Q: How does an antibody grip a site where exposed hydrophobic patches lie among acidic and basic side chains?

A: It has to cover the patches while finding partners for the polar groups it buries. Here the target is a RidA family protein from Actinomycetota, and the binder is an antibody Fv. Every structure and outcome discussed is computed, with no affinity measured.

Q: These are the sequences, numbered sequentially along each chain rather than by an antibody scheme.

Target: MVQPAGHYELYTTEQGWVFVSGQTGEDGDRLAPDLSAQTAQAIRNIATILEGAGASLEDVKKTTCFLANIDDFAEFNAAYARGMGTAKPARSTVGVAGLPDGALVEIEAWAFLRQ

Starting design: VH: QVQLVQSGAEVKKPGSSVKVSCKASGGSIRSRGVSWVRQAPGQGLEWMGWIITFNGRTNYAQKFQGRVIITADESSNTAYMELNSLKSEDTAVYYCAKVHFFDIEGIPGGYIYVLNIWGQGTMVTVSS VL: DIVLTQTPLSLPVSLGDQASISCRSSQSLQLNEDDTPLHWYLQKPGQSPKLLIYKVSNRASGVPDRFSGSGSGTDFTLKISRVEAEDLGVYFCSQALMDEEATFGAGTKLELK

The two are predicted to dock like this:
Amino acid sequence: MVQPAGHYELYTTEQGWVFVSGQTGEDGDRLAPDLSAQTAQAIRNIATILEGAGASLEDVKKTTCFLANIDDFAEFNAAYARGMGTAKPARSTVGVAGLPDGALVEIEAWAFLRQ
Amino acid sequence: QVQLVQSGAEVKKPGSSVKVSCKASGGSIRSRGVSWVRQAPGQGLEWMGWIITFNGRTNYAQKFQGRVIITADESSNTAYMELNSLKSEDTAVYYCAKVHFFDIEGIPGGYIYVLNIWGQGTMVTVSS
Amino acid sequence: DIVLTQTPLSLPVSLGDQASISCRSSQSLQLNEDDTPLHWYLQKPGQSPKLLIYKVSNRASGVPDRFSGSGSGTDFTLKISRVEAEDLGVYFCSQALMDEEATFGAGTKLELK
């Protein structure tokens, strides 16, 4: 299971909402070898965190996706679609100046569990 | 789509070095692995090594260990392969190729890969 | 080191023929039930190699369905159900794991009789 690298929780909850911290493509101590592999791993990390909160990718309502290079959008989009499967939340995708540890992608998610 | 364009043909003397460039367009080289493969005239393909560009990690074929240096320069979007101490048997076409990685189920941190996009090749001739 | 042995090394055909190319590995390539790092490349005359089949049986984008790959363990086969002129060239099998040495077979030249 991925652990927080600083002063934050992996997720928090409020009134049915689950807020998942941004996940890079880290598999234990190592980032996956390319953009596509990091995207897949980031989504798996989100799915694992959601499972700990009693939720799944199907409960995700919004993702925000950060790319180290916006020119990777097409490859990111293909890997994201494969990793999300049938889940199809609202999504923002932006290019950023940099990500922690030289990551190529980071994804945060907001999920909702109806009570 | 990513495209790879390599530097032009080179003629070298034995004992010298060559540095072949591989410029990417249509995507960042930082986000990708780059592999180098050579082909002597009339012969098959021989893997030389790869680089994972975002962190600089390399893997070299044992045959070339100590003679080959694979690097990448993010600012110019270009990968390089340098081969030192050239011999006549190093005469070959040198290809760069984009690496695509696949997860291996049940093996964390392990990856299968393919070379899915190739440069046009660079002829390097080593003769006295 | 993993050695890949291709047979035949030369395969003369007429257009419209079926063709079959064998690749045998010196040791099993099976990693699990679904993951085997065995791939096929085609190099047409005067061109760079191109990915044809990956992970035994998956066609790369744009590859016609007359190409099929099969096999497991140490024995793998590429089949062309009906050879067309654009299929002529040299076929290479390859195995590739991230932290191991990658290797290629010697190639099979598919050529007109």

What do heavy-chain Lys98Glu and Phe101Pro do together?

A: Lys98 forms a salt bridge with target Glu75, and Phe101 rests on target Pro33 and Asp34. The modelled interface is about as good as before, so the starting design stays. Proline keeps those contacts, while Glu98 faces a like charge. Changes elsewhere, including a salt bridge from light-chain Asp99 to target Arg30, may compensate.

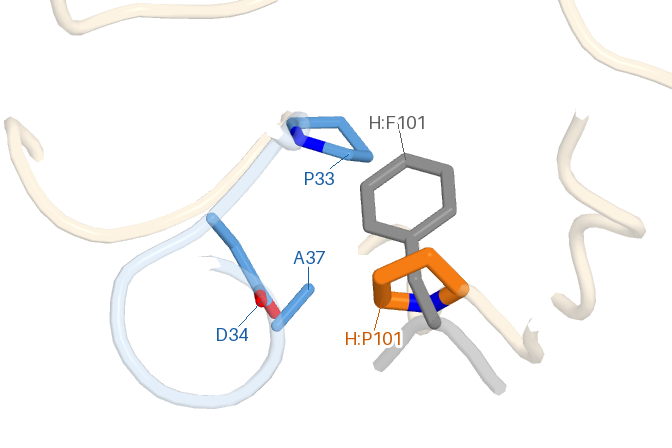
Heavy-chain Phe101Pro near target Pro33, Asp34 and Ala37, with the old side chain gray, the new one orange and target residues blue. Only one of the repeated predictions is pictured each time, with dashes for its possible hydrogen bonds; some don't hold up in repeat predictions, and the text doesn't count them.

Q: What about heavy-chain Asp103Arg?

A: Asp103 pairs with target Arg44. The modelled interface improves, making this the best design so far. Arg103 lies against target Asp27, forms a salt bridge with it and hydrogen-bonds to target Gln41; light-chain Asp99 also pairs with target Arg30. The longer side chain's new partners apparently outweigh repulsion from Arg44.

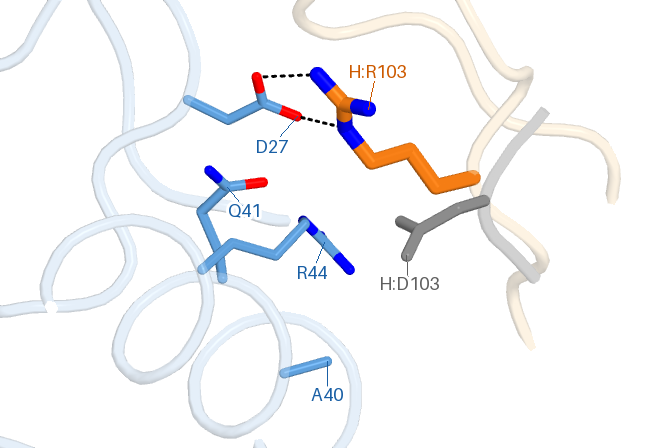
Heavy-chain Asp103Arg with target Asp27, Gln41 and Arg44.

Q: With Arg103 in place, how does heavy-chain Ser28Thr fare?

A: Ser28 hydrogen-bonds to target Asn69. The calculation shows no real preference, and serine stays. Threonine bonds to target Asp72 instead, probably an even trade.

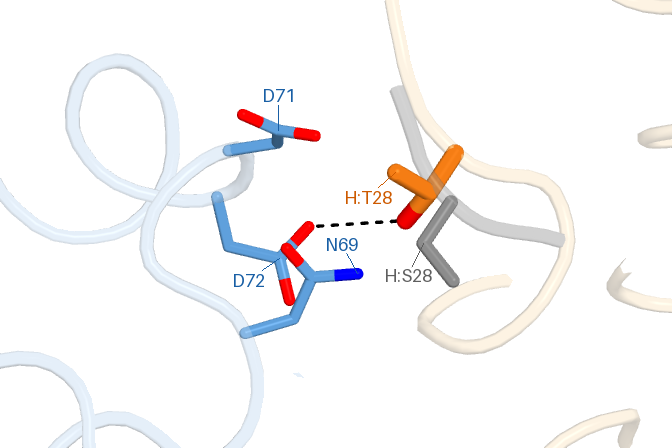
Heavy-chain Ser28Thr with target Asn69, Asp71 and Asp72.

Q: And heavy-chain Arg30Leu with Phe101Glu?

A: Heavy-chain Arg30 hydrogen-bonds to the backbone of target Gly102 and leans on target Leu104, while Phe101 covers target Pro33 and Asp34. This design is strongly disfavored by the calculation, with no reliable placement on the target. Leucine cannot make that hydrogen bond, and glutamate would bring negative charge toward Asp34; either could be responsible.

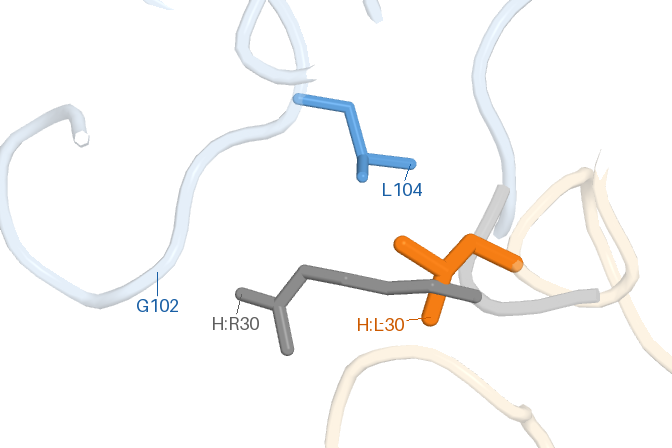
Heavy-chain Arg30Leu, overlaid on the earlier pose, with target Gly102 and Leu104.

Q: What happens with heavy-chain Ser28Gln and Ser31Tyr?

A: Ser28 bonds to target Asn69. Ser31 nestles against target Leu35, bonding backbone to backbone, and also bonds to target Asp72. The modelled interface deteriorates sharply, and the binding position becomes uncertain. Tyrosine may be too bulky for this close approach, though glutamine could contribute.

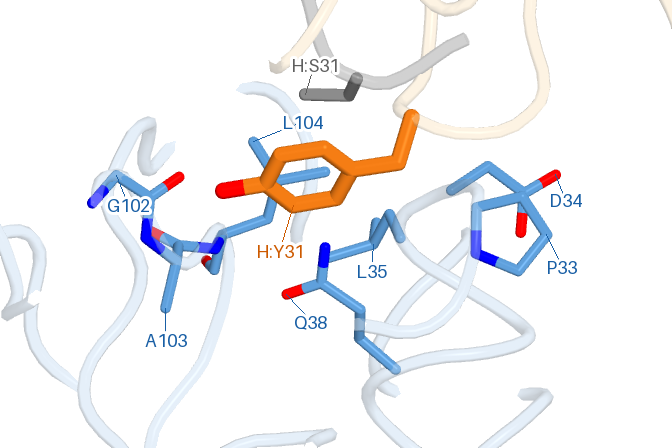
Heavy-chain Ser31Tyr, overlaid on the earlier pose, with target residues including Asp34, Leu35 and Leu104.

Q: Suppose heavy-chain Arg30Leu comes with Phe101Leu?

A: The original residues again meet target Gly102 and Leu104, and target Pro33 and Asp34, respectively. The design is expected to be a much weaker binder, with no dependable pose. The recurrence casts suspicion on losing heavy-chain Arg30, but Phe101 changes both times too.

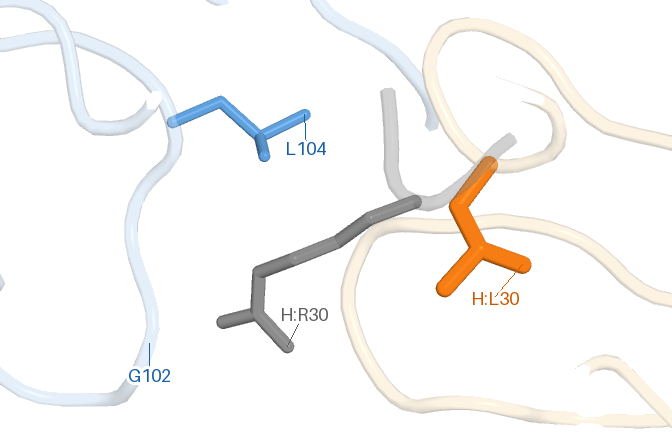
Heavy-chain Arg30Leu from this pairing, overlaid on the earlier pose, with target Gly102 and Leu104.

Q: What about heavy-chain Ser28Thr with Arg32Lys?

A: Ser28 bonds to target Asn69, and Arg32 forms salt bridges with target Asp72 and Glu75. The calculation favors this design, which becomes the best so far. Thr28 packs against Asn69 and Asp72, bonding to the latter through backbone and side chain. Lys32 keeps Glu75, which heavy-chain Ser31 now also reaches, although light-chain Asp99 loses its salt bridge. Since Thr28 alone changes little, lysine or the combination seems responsible, perhaps by leaving Asp72 more accessible.

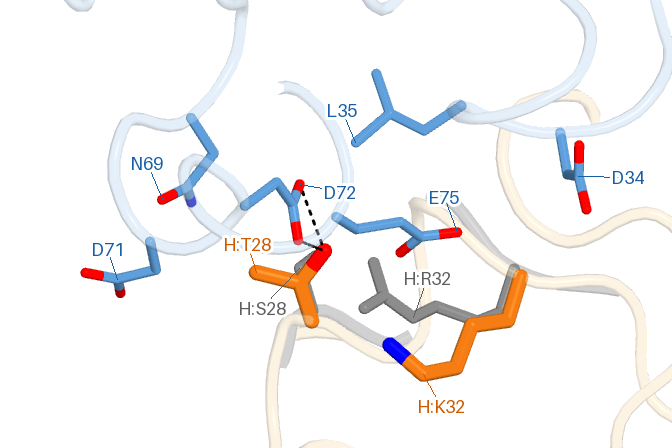
Heavy-chain Ser28Thr and Arg32Lys with target residues including Asn69, Asp72 and Glu75.

Q: Carrying those forward, what does heavy-chain His100Leu do?

A: His100 has no consistent contact with the target. The modelled interface deteriorates greatly, leaving no trustworthy pose. Contacts do not explain this; histidine may support the shape of its loop, CDR-H3.

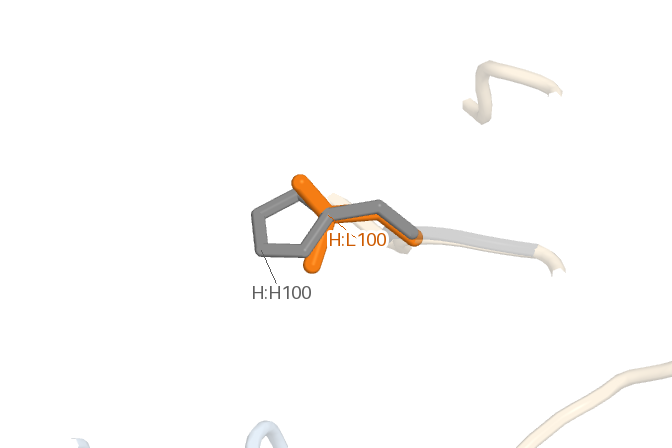
Heavy-chain His100Leu, overlaid on the earlier pose, with no target residue close enough to draw.

Q: And heavy-chain Ser31Gly with light-chain Ala102Ser?

A: Ser31 touches target Leu35 and bonds to target Asp72 and Glu75; Ala102 has no lasting target contact. A weaker binder is expected. Gly31 retains only the backbone bond to Leu35, and heavy-chain Thr28 loses its hold on target Asn69 and Asp72, despite new contacts elsewhere. Ser102 stays clear, so the missing hydroxyl at heavy-chain 31 is the likelier cause.

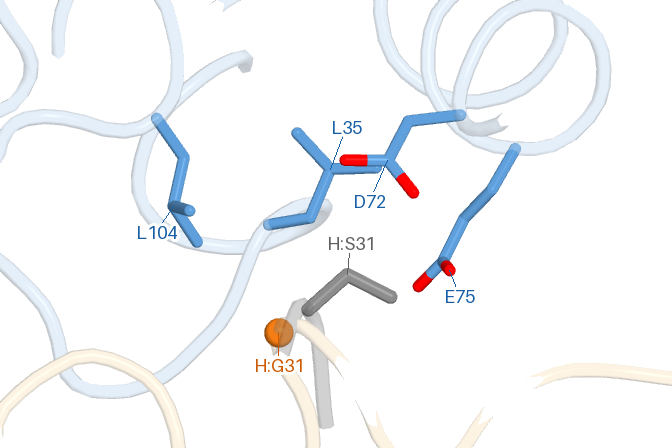
Heavy-chain Ser31Gly with target Leu35, Asp72, Glu75 and Leu104.

Q: What does light-chain Ala102Ser do alone?

A: Alanine sits clear of the target, and the modelled interface holds level, so the replacement is not kept. Serine makes no steady contact either, which points to Ser31Gly in the previous design.

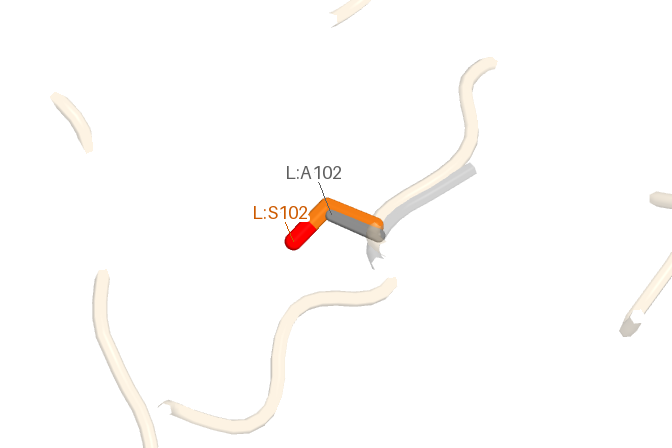
Light-chain Ala102Ser, with no target residue near enough to show.

Q: How about heavy-chain Ser31Gly with light-chain Asn32Ser?

A: Ser31 engages target Leu35, Asp72 and Glu75, while Asn32 has no regular partner on the target. The calculation disfavors the pair. Again glycine keeps only the backbone bond and heavy-chain Thr28 lets go, although heavy-chain Arg30 now reaches target Asn69 and Asp72. Ser31 probably helps position its whole loop.

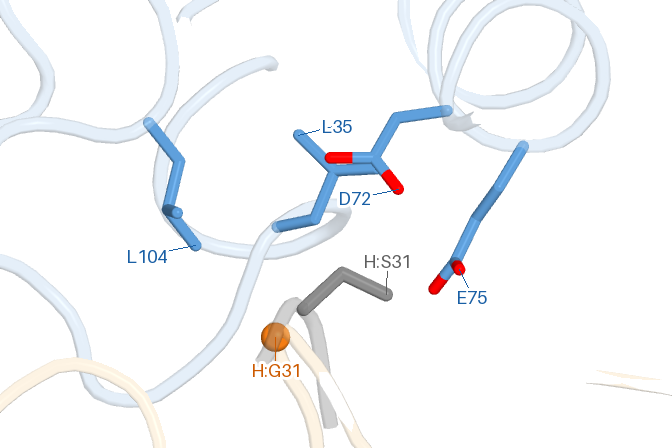
Heavy-chain Ser31Gly from this pairing, with target Leu35, Asp72, Glu75 and Leu104.

Q: What follows from heavy-chain Ile107Ser and light-chain Leu31Phe?

A: Neither original residue steadily touches the target. Predicted binding is about the same, and the best design so far stands. The new residues also stay clear, which may explain the tolerance.

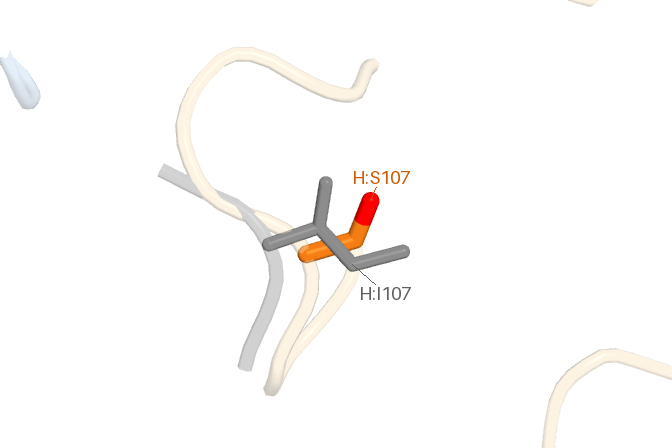
Heavy-chain Ile107Ser, with no target residue within drawing range.

Q: And heavy-chain Phe102Leu?

A: Phe102 lacks a persistent target contact. The modelled interface neither improves nor deteriorates appreciably, so phenylalanine remains. Leucine makes no contact either. Heavy-chain Tyr111 gains packing on target Ala37 while heavy-chain Arg103 loses packing on target Asp27, plausibly cancelling out.

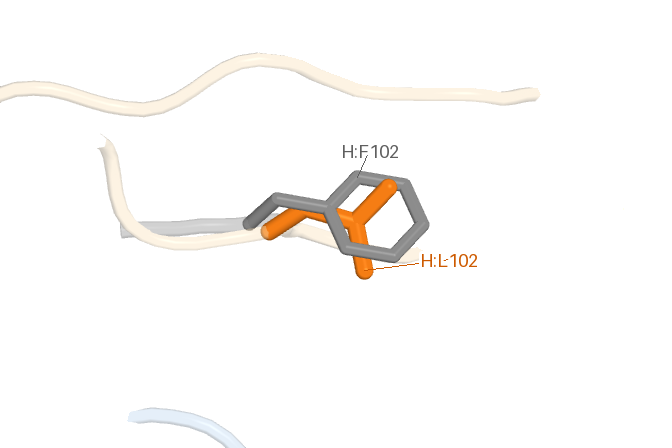
Heavy-chain Phe102Leu, with no target residue close enough to appear.

Q: What about heavy-chain Thr53Val with light-chain Asn32Ser?

A: Neither Thr53 nor Asn32 holds on to the target. This design is expected to be a stronger binder and becomes the best so far. The new residues add no steady contacts, so the gain is unexplained. Valine might settle its neighbors, heavy-chain Ile52 and Phe54, which touch target Pro33, but neither replacement is tested alone.

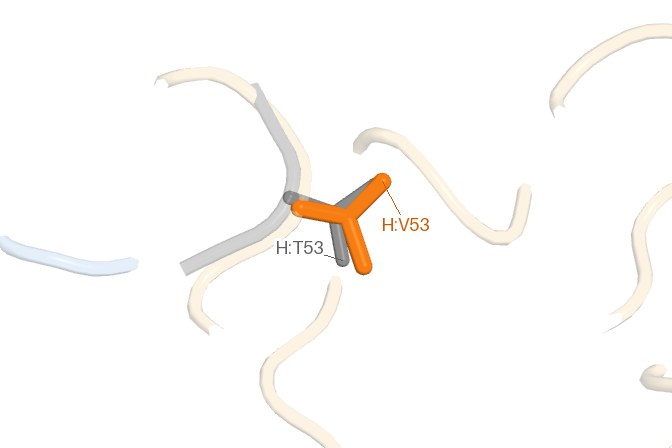
Heavy-chain Thr53Val, with no target residue near enough to draw.

Q: On that background, what do heavy-chain Phe101Ser and Tyr111Arg do?

A: Phe101 covers target Pro33 and Asp34; Tyr111 lies on target Ala32 and Pro33 and bonds to target Asp27. The design is heavily disfavored, and the calculation cannot place it with confidence. Swapping both rings for polar side chains probably uncovers Pro33, though their separate effects are unknown.

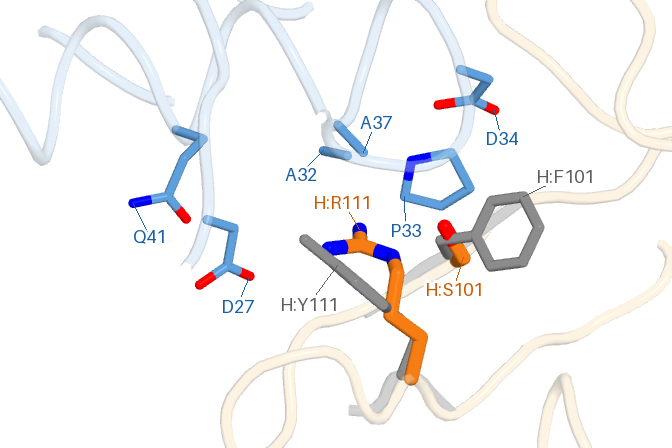
Heavy-chain Phe101Ser and Tyr111Arg, overlaid on the earlier pose, with target residues including Asp27, Ala32, Pro33 and Asp34.

Q: Which design is best overall?

A: The one carrying heavy-chain Ser28Thr, Arg32Lys, Thr53Val and Asp103Arg, plus light-chain Asn32Ser. Its interface is confidently predicted and far more favored than the starting one.

Final design: VH: QVQLVQSGAEVKKPGSSVKVSCKASGGTIRSKGVSWVRQAPGQGLEWMGWIIVFNGRTNYAQKFQGRVIITADESSNTAYMELNSLKSEDTAVYYCAKVHFFRIEGIPGGYIYVLNIWGQGTMVTVSS VL: DIVLTQTPLSLPVSLGDQASISCRSSQSLQLSEDDTPLHWYLQKPGQSPKLLIYKVSNRASGVPDRFSGSGSGTDFTLKISRVEAEDLGVYFCSQALMDEEATFGAGTKLELK

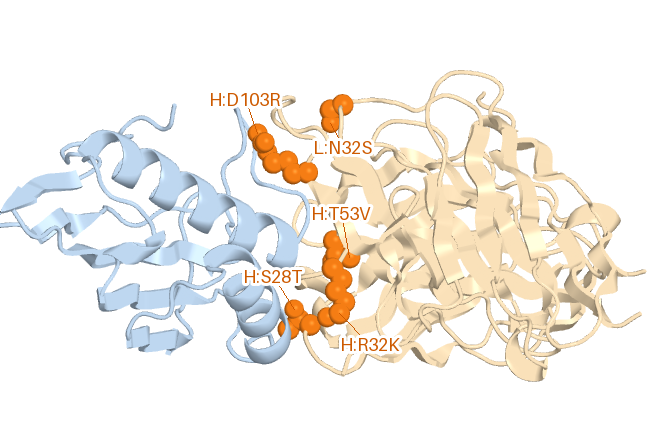
The final complex, with the target pale blue, the binder pale orange and side chains that differ from the start as orange spheres.

Q: What does this target want from a binder?

A: The predictions favor hydrophobic cover around target Pro33, supplied by heavy-chain Ile52, Phe54, Phe101 and Tyr111 and light-chain Met98; proline is also tolerated at heavy-chain 101 in the one pairing tried. They favor arginine at heavy-chain 103, reaching target Asp27 and Gln41. Facing target Asp72 and Glu75, they prefer small hydroxyl side chains at heavy-chain 28 and 31, with lysine at 32. Heavy-chain Val53 and light-chain Ser32 are favored together, for unclear reasons.

They argue against leucine at heavy-chain 100, despite that position's lack of contacts. On evidence from paired replacements, they also discourage glycine or tyrosine at heavy-chain 31, leucine at heavy-chain 30, and making heavy-chain 101 and 111 both polar.